Designing a minibinder for a Bacillales protein phosphatase

The target is a serine/threonine protein phosphatase from Bacillales.

Target sequence: MSKRTFVISDIHGCHDEFNKLLKECGYNSKTDHLILLGDYVDRGFKSKEVVSQVMKLVYEDDAIALRGNHDQMFLDIFSDEPDDYLFLHNGGISTIESYCGLNWFEGYQGFDYMRYLQAKEFILKHYTNHIQFLRSLRCHYEDDNHIYVHAGLHPMYENWKEQPAEHFIWIRDIFLNNKTSVDKMVVFGHTPTVNLHNSAEVWFSEEKIGIDGGCVFGYKLNCLEIIEGSYNTHSVDSRLKRDD

Starting binder sequence: MSEEKKGKFNLIILFSWLERYKRYGYNKKFLDEAYDFYKYVKDKGYLELLNSKEYKKVKKVLKKKKE

Every structure and outcome here comes from computational prediction, not measurement.

Round 1. Binder N10 lies against target G110 and F111, hydrogen-bonding to the latter's backbone, and binder K22 forms a salt bridge with target D243. Binder G25 and Y26 graze the target's tail. What does N10D+K22L+G25S+Y26F do? Prediction: The design ranks far lower than the start, with no reliable placement on the target. Losing the salt bridge and putting an acid beside the target backbone may both contribute.

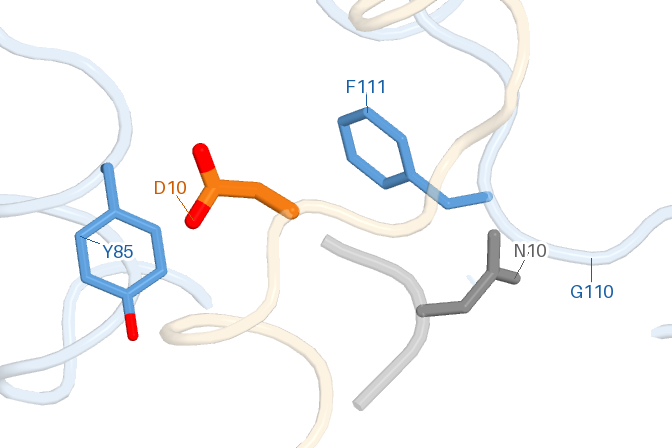
N10D is overlaid on the earlier pose near target Y85, G110 and F111, with the old side chain gray, the new one orange and target residues blue. Here and below, any dashes link polar atoms that lie close in one sampled model; the text counts only contacts that most of the models share.

Round 2. Binder R23 hydrogen-bonds to the target backbone at F217 and K241 and pairs with target D243. Binder K8 touches target Y85, and binder Y24 meets target F45 and L240. How does K8F+N10E+R23D+Y24M fare? Prediction: Computed binding goes down sharply, and no convincing complex forms. Aspartate at 23 could repel target D243, though its effect is not isolated.

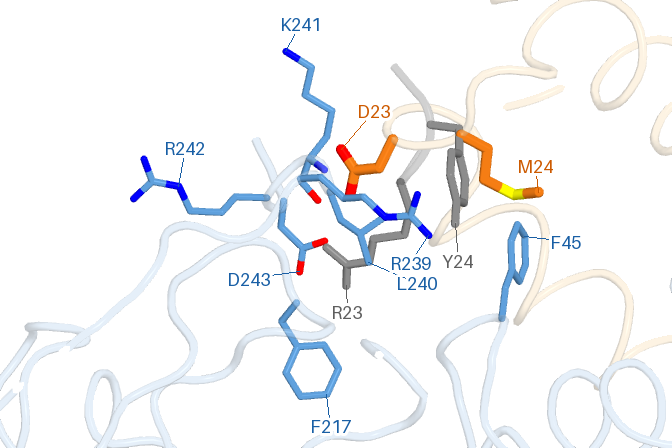
R23D+Y24M is overlaid on the earlier pose near target F45, F217, K241 and D243.

Round 3. Binder I13 nestles among target I93, F105 and F111. What follows from I13F+R23P, which also replaces the arginine holding the target's tail? Prediction: A large decrease in predicted affinity leaves the pose uncertain. Phenylalanine may crowd the hydrophobic patch, while proline may distort the binder's first helix.

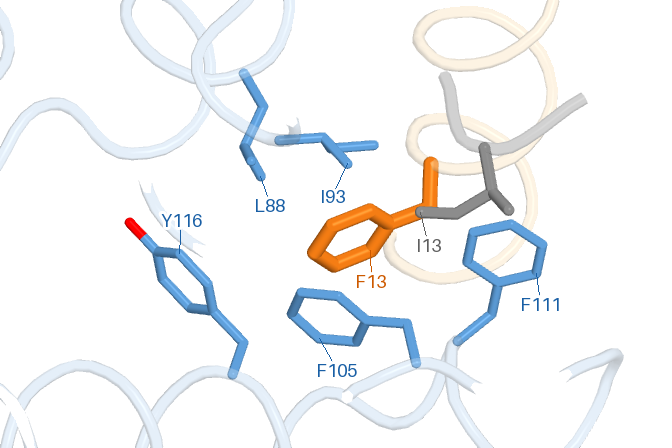
I13F is shown with target L88, I93, F105 and F111.

Round 4. Y26, in a binder loop, only brushes target D244. Does Y26E matter? Prediction: It ranks higher and becomes the running best. The glutamate finds no lasting partner, and binder I13 loses contact with target I93, so the contacts do not explain the gain.

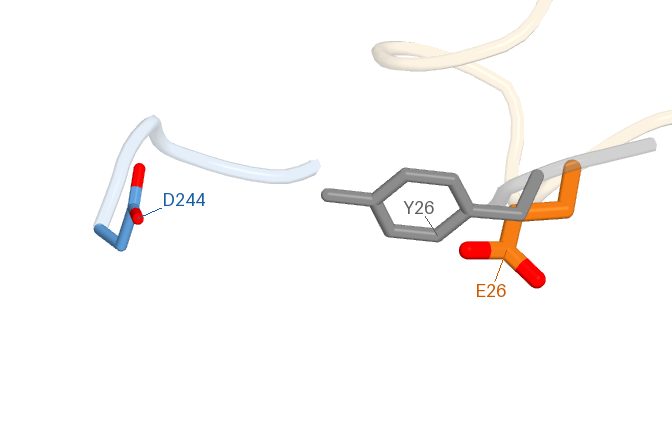
Y26E is shown with target D244.

Round 5. Binder F9 rests against target Y85, L88 and F111. Binder R20 and F30 touch target F45, and the arginine also pairs with target E97. What about F9M+N10L+R20E+F30N? Prediction: The variant ranks far below the running best and cannot be placed reliably. Charge repulsion at target E97, lost aromatic packing and removal of the binder's N10 amide are all plausible causes.

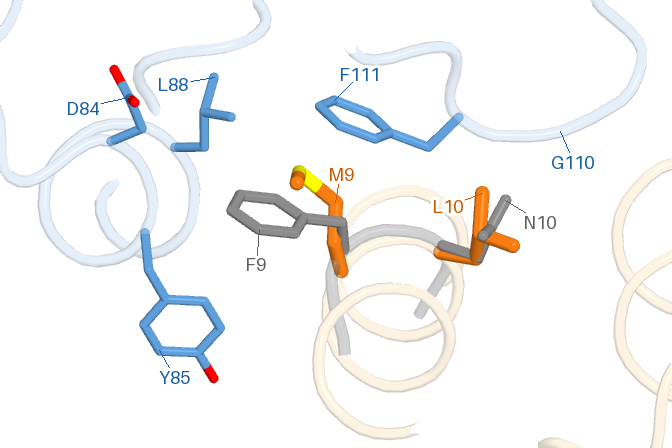
F9M+N10L is overlaid on the earlier pose near target Y85, L88, G110 and F111.

Round 6. On the binder's second helix, D36 has no stable partner and F37 touches target G110. Where does D36L+F37H land? Prediction: Computed binding goes up, and both mutations are kept. Binder L36 reaches target G107, while binder H37 meets target Y108 and hydrogen-bonds to the backbone of target F105. Either may improve the fit against this target loop.

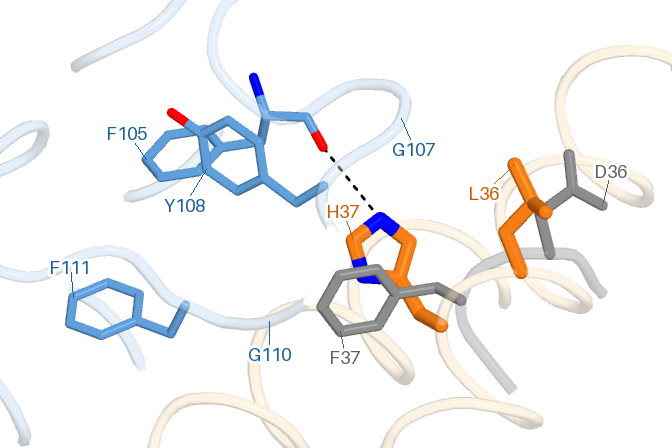
D36L+F37H is shown with target F105, G107, Y108 and G110.

Round 7. Binder R20 and R23 pair with target E97 and D243, binder N10 bonds to target F111, and binder F30 touches target F45. What comes of N10M+R20K+R23V+F30R? Prediction: Predicted affinity decreases steeply, with no dependable pose. Lysine preserves the charge at 20, but valine cannot reproduce arginine's side-chain bonds at 23, one possible cause among several.

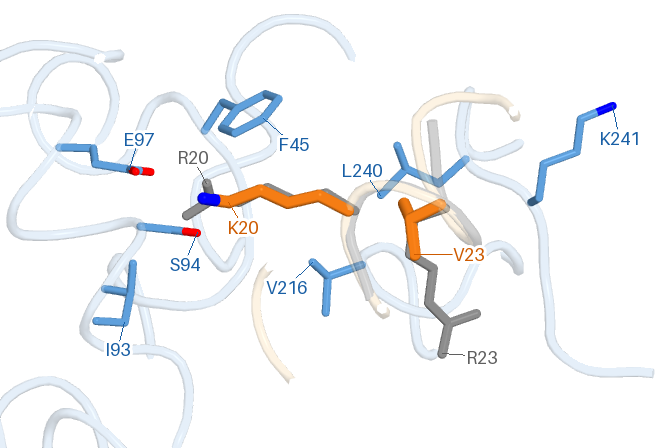
R20K+R23V is overlaid on the earlier pose near target F45, E97, L240 and K241.

Round 8. Binder N10 sits against target G110 and F111, whereas binder D43 makes no lasting contact. How does N10E+D43K compare? Prediction: It ranks lower. Binder E10 bonds to the target backbone from G110 to D112 but approaches the negative charge of D112, and binder K43 stays free. Despite new contacts elsewhere, binder E33 and H37 lose backbone bonds to the target. Repulsion or those losses could be responsible.

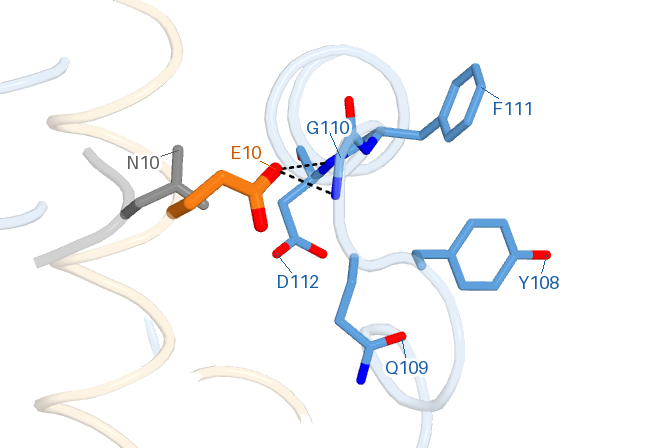
N10E is shown with target G110, F111 and D112.

Round 9. What does N10E do alone, replacing the amide beside target F111? Prediction: Computed binding goes down. Glutamate keeps asparagine's contacts, while binder H37 loses its bond to target F105 and binder I13 regains target I93. The longer, charged side chain may suit this loop less well.

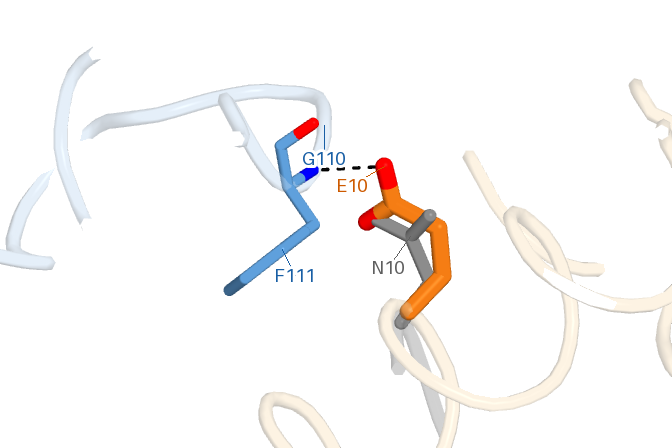
N10E is shown with target G110 and F111.

Round 10. Binder F9 covers target D84, Y85, L88 and F111, and binder R20 pairs with target E97. Binder Y40 lies along target Q109 and G110, while binder K60 skims target D244. What happens with F9K+R20Y+Y40I+K60H? Prediction: The design ranks far lower, and its placement is unresolved. A charge in the hydrophobic patch and the missing salt bridge are reasonable suspects.

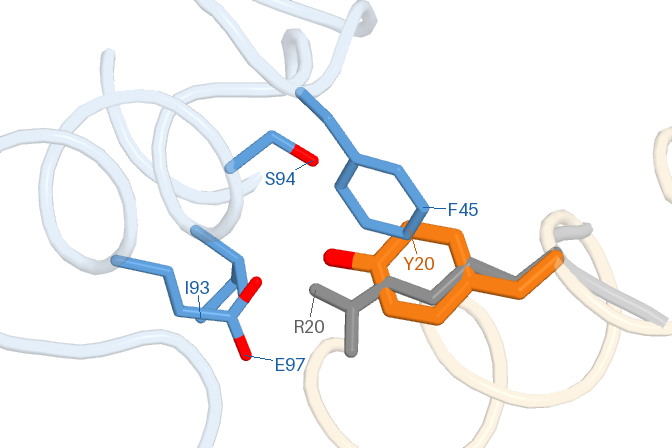
R20Y is overlaid on the earlier pose near target F45, I93, S94 and E97.

Round 11. Binder E33 bonds to the backbone of target G107 but sits near another acid, target E106. What does the charge reversal E33R bring? Prediction: Predicted affinity decreases. Arginine forms a salt bridge with target E106, but binder K29 and W17 lose their contacts with that residue, and binder I13 trades target F105 for I93. The new bridge may merely displace existing interactions.

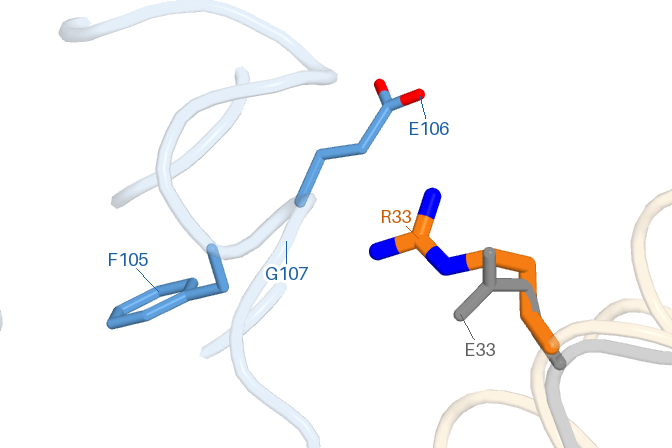
E33R is shown with target F105, E106 and G107.

Round 12. Binder F9 and I13 share target F111, while binder W17 and E33 both touch target E106. How does F9Y+I13L+W17R+E33R turn out? Prediction: Computed binding goes up, and all four mutations join the running best. Binder Y9 exchanges target D84 for Y113, binder L13 contacts target I93 and F111, and binder R17 hardly reaches the target. Binder R33 now bridges target E97 and E106 and touches target L102. Since E33R alone ranks lower, its value may depend on its neighbours, or the other mutations may outweigh it.

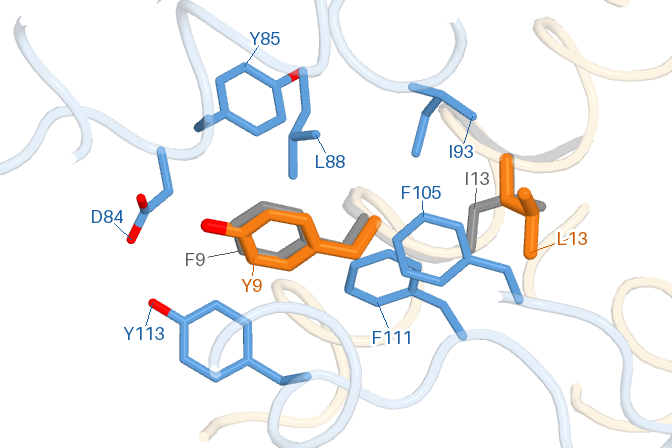
F9Y+I13L is shown with target Y85, L88, I93, F111 and Y113.

Round 13. Binder N10 and Y40 both lean on the target loop around G110. What is the effect of N10E+Y40F? Prediction: The pair ranks lower than the running best. Both positions retain their partners, leaving the decline unexplained by contacts.

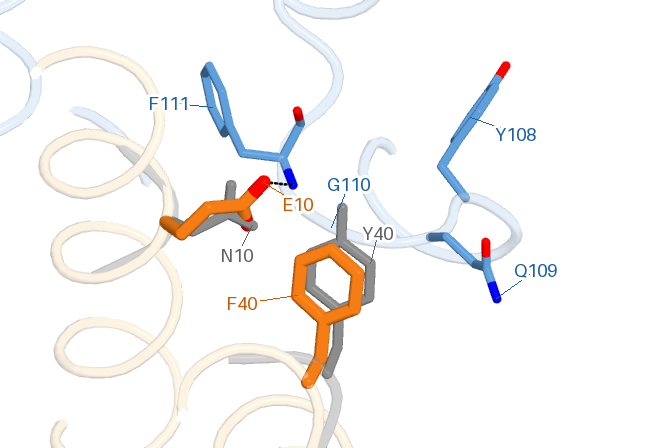
N10E+Y40F is shown with target Q109, G110 and F111.

Round 14. Binder N10 still bonds to target F111. How does N10E alone behave in this background? Prediction: Predicted affinity decreases again. The backbone bond survives, and binder R33 adds packing against target E106. The cost may lie in glutamate's charge or length, since no contact disappears.

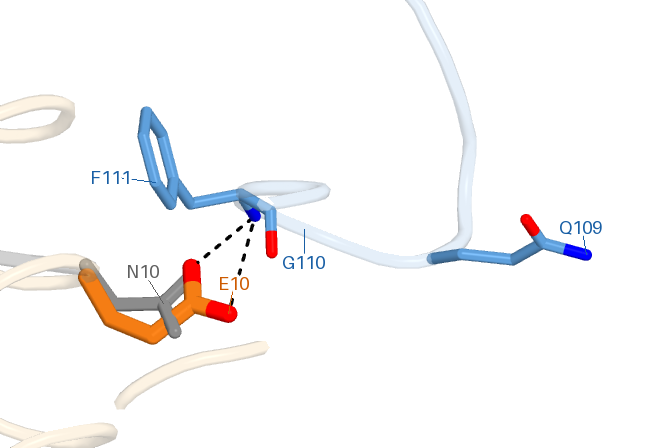
N10E is shown with target Q109, G110 and F111.

Round 15. Binder Y40 touches target Q109 and G110, while K66, on the binder's third helix, has no regular partner. Does Y40F+K66E shift anything? Prediction: Computed binding is about unchanged, and the running best stays. Phenylalanine preserves the packing, and binder E66 remains unengaged.

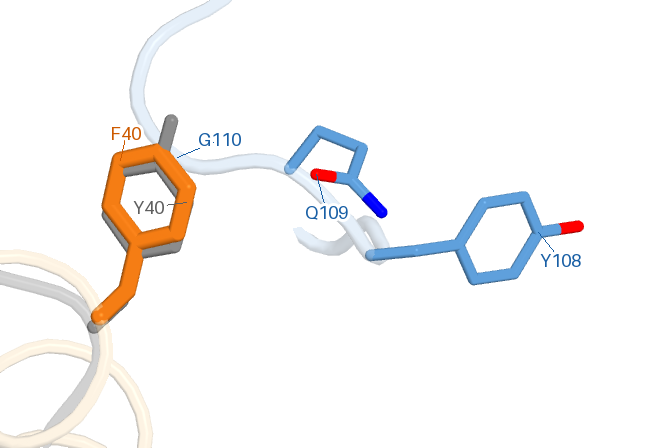
Y40F is shown with target Y108, Q109 and G110.

Round 16. What about Y40F alone, removing just the hydroxyl from the ring beside target Q109 and G110? Prediction: It ranks about level and is not carried forward. The same contacts persist, suggesting that the ring does the packing and the hydroxyl adds little.

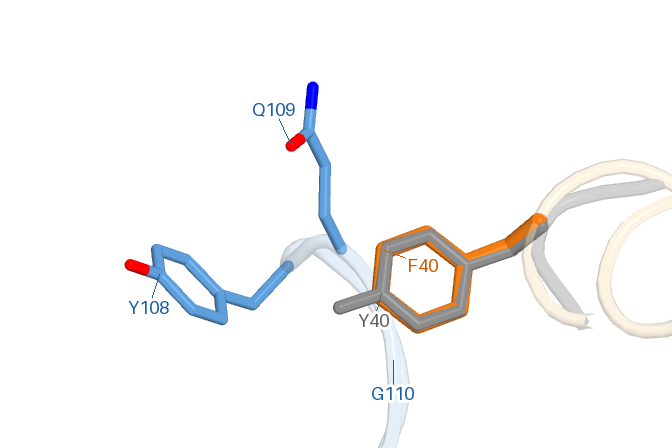
Y40F appears beside target Y108, Q109 and G110.

Round 17. Binder N10 contacts target G110 and F111, while N51, in a binder loop, has no consistent contact. Where does N10E+N51T rank? Prediction: It ranks lower. Binder E10 retains those contacts and T51 gains none. Binder F30 and R33 add packing, but binder E19 approaches the like charge of target D243. Given its effect alone, N10E is the likelier cause.

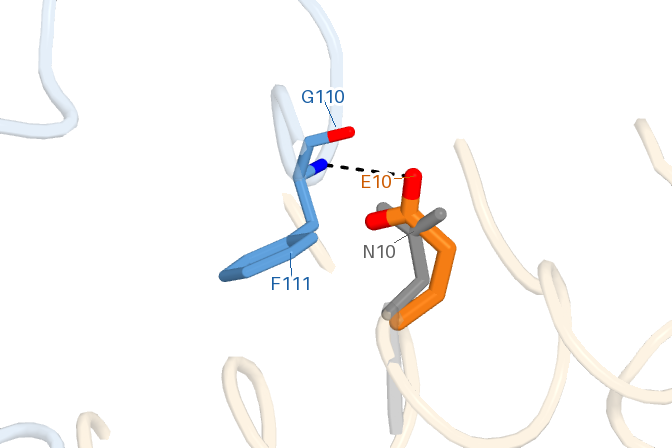
N10E appears beside target G110 and F111.

The overall best is the round 12 design, carrying F9Y+I13L+W17R+Y26E+E33R+D36L+F37H. It ranks far higher than the start, and its interface is predicted with confidence.

Final binder sequence: MSEEKKGKYNLILLFSRLERYKRYGENKKFLDRAYLHYKYVKDKGYLELLNSKEYKKVKKVLKKKKE

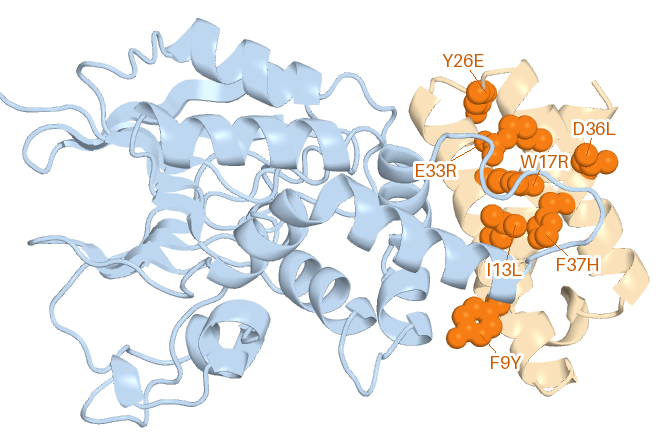
The final complex shows the target in pale blue and the binder in pale orange, with side chains that differ from the start as orange spheres.

What, then, does this target want? The predictions favor a first helix with an aromatic ring at binder position 9 and aliphatic side chains at 12 and 13, covering target Y85, L88, I93 and F111. They favor neutral asparagine at binder position 10, against the backbone of target F111. The best design also keeps positive charges facing acids: binder R20 at target E97, and binder K22 and R23 at target D243, with R23 also bonding to the target backbone.

On the binder's second helix, the predictions favor L36 and H37 as a pair, accept R33 alongside Y9, L13 and R17, and allow tyrosine or phenylalanine at 40. Glutamate is preferred to tyrosine at binder position 26, for unclear reasons. The clearest mutation to avoid is N10E, and E33R alone is also disfavored. Every variant replacing binder R20 or R23 ranks far lower, so both are worth keeping, although those replacements always come with other mutations.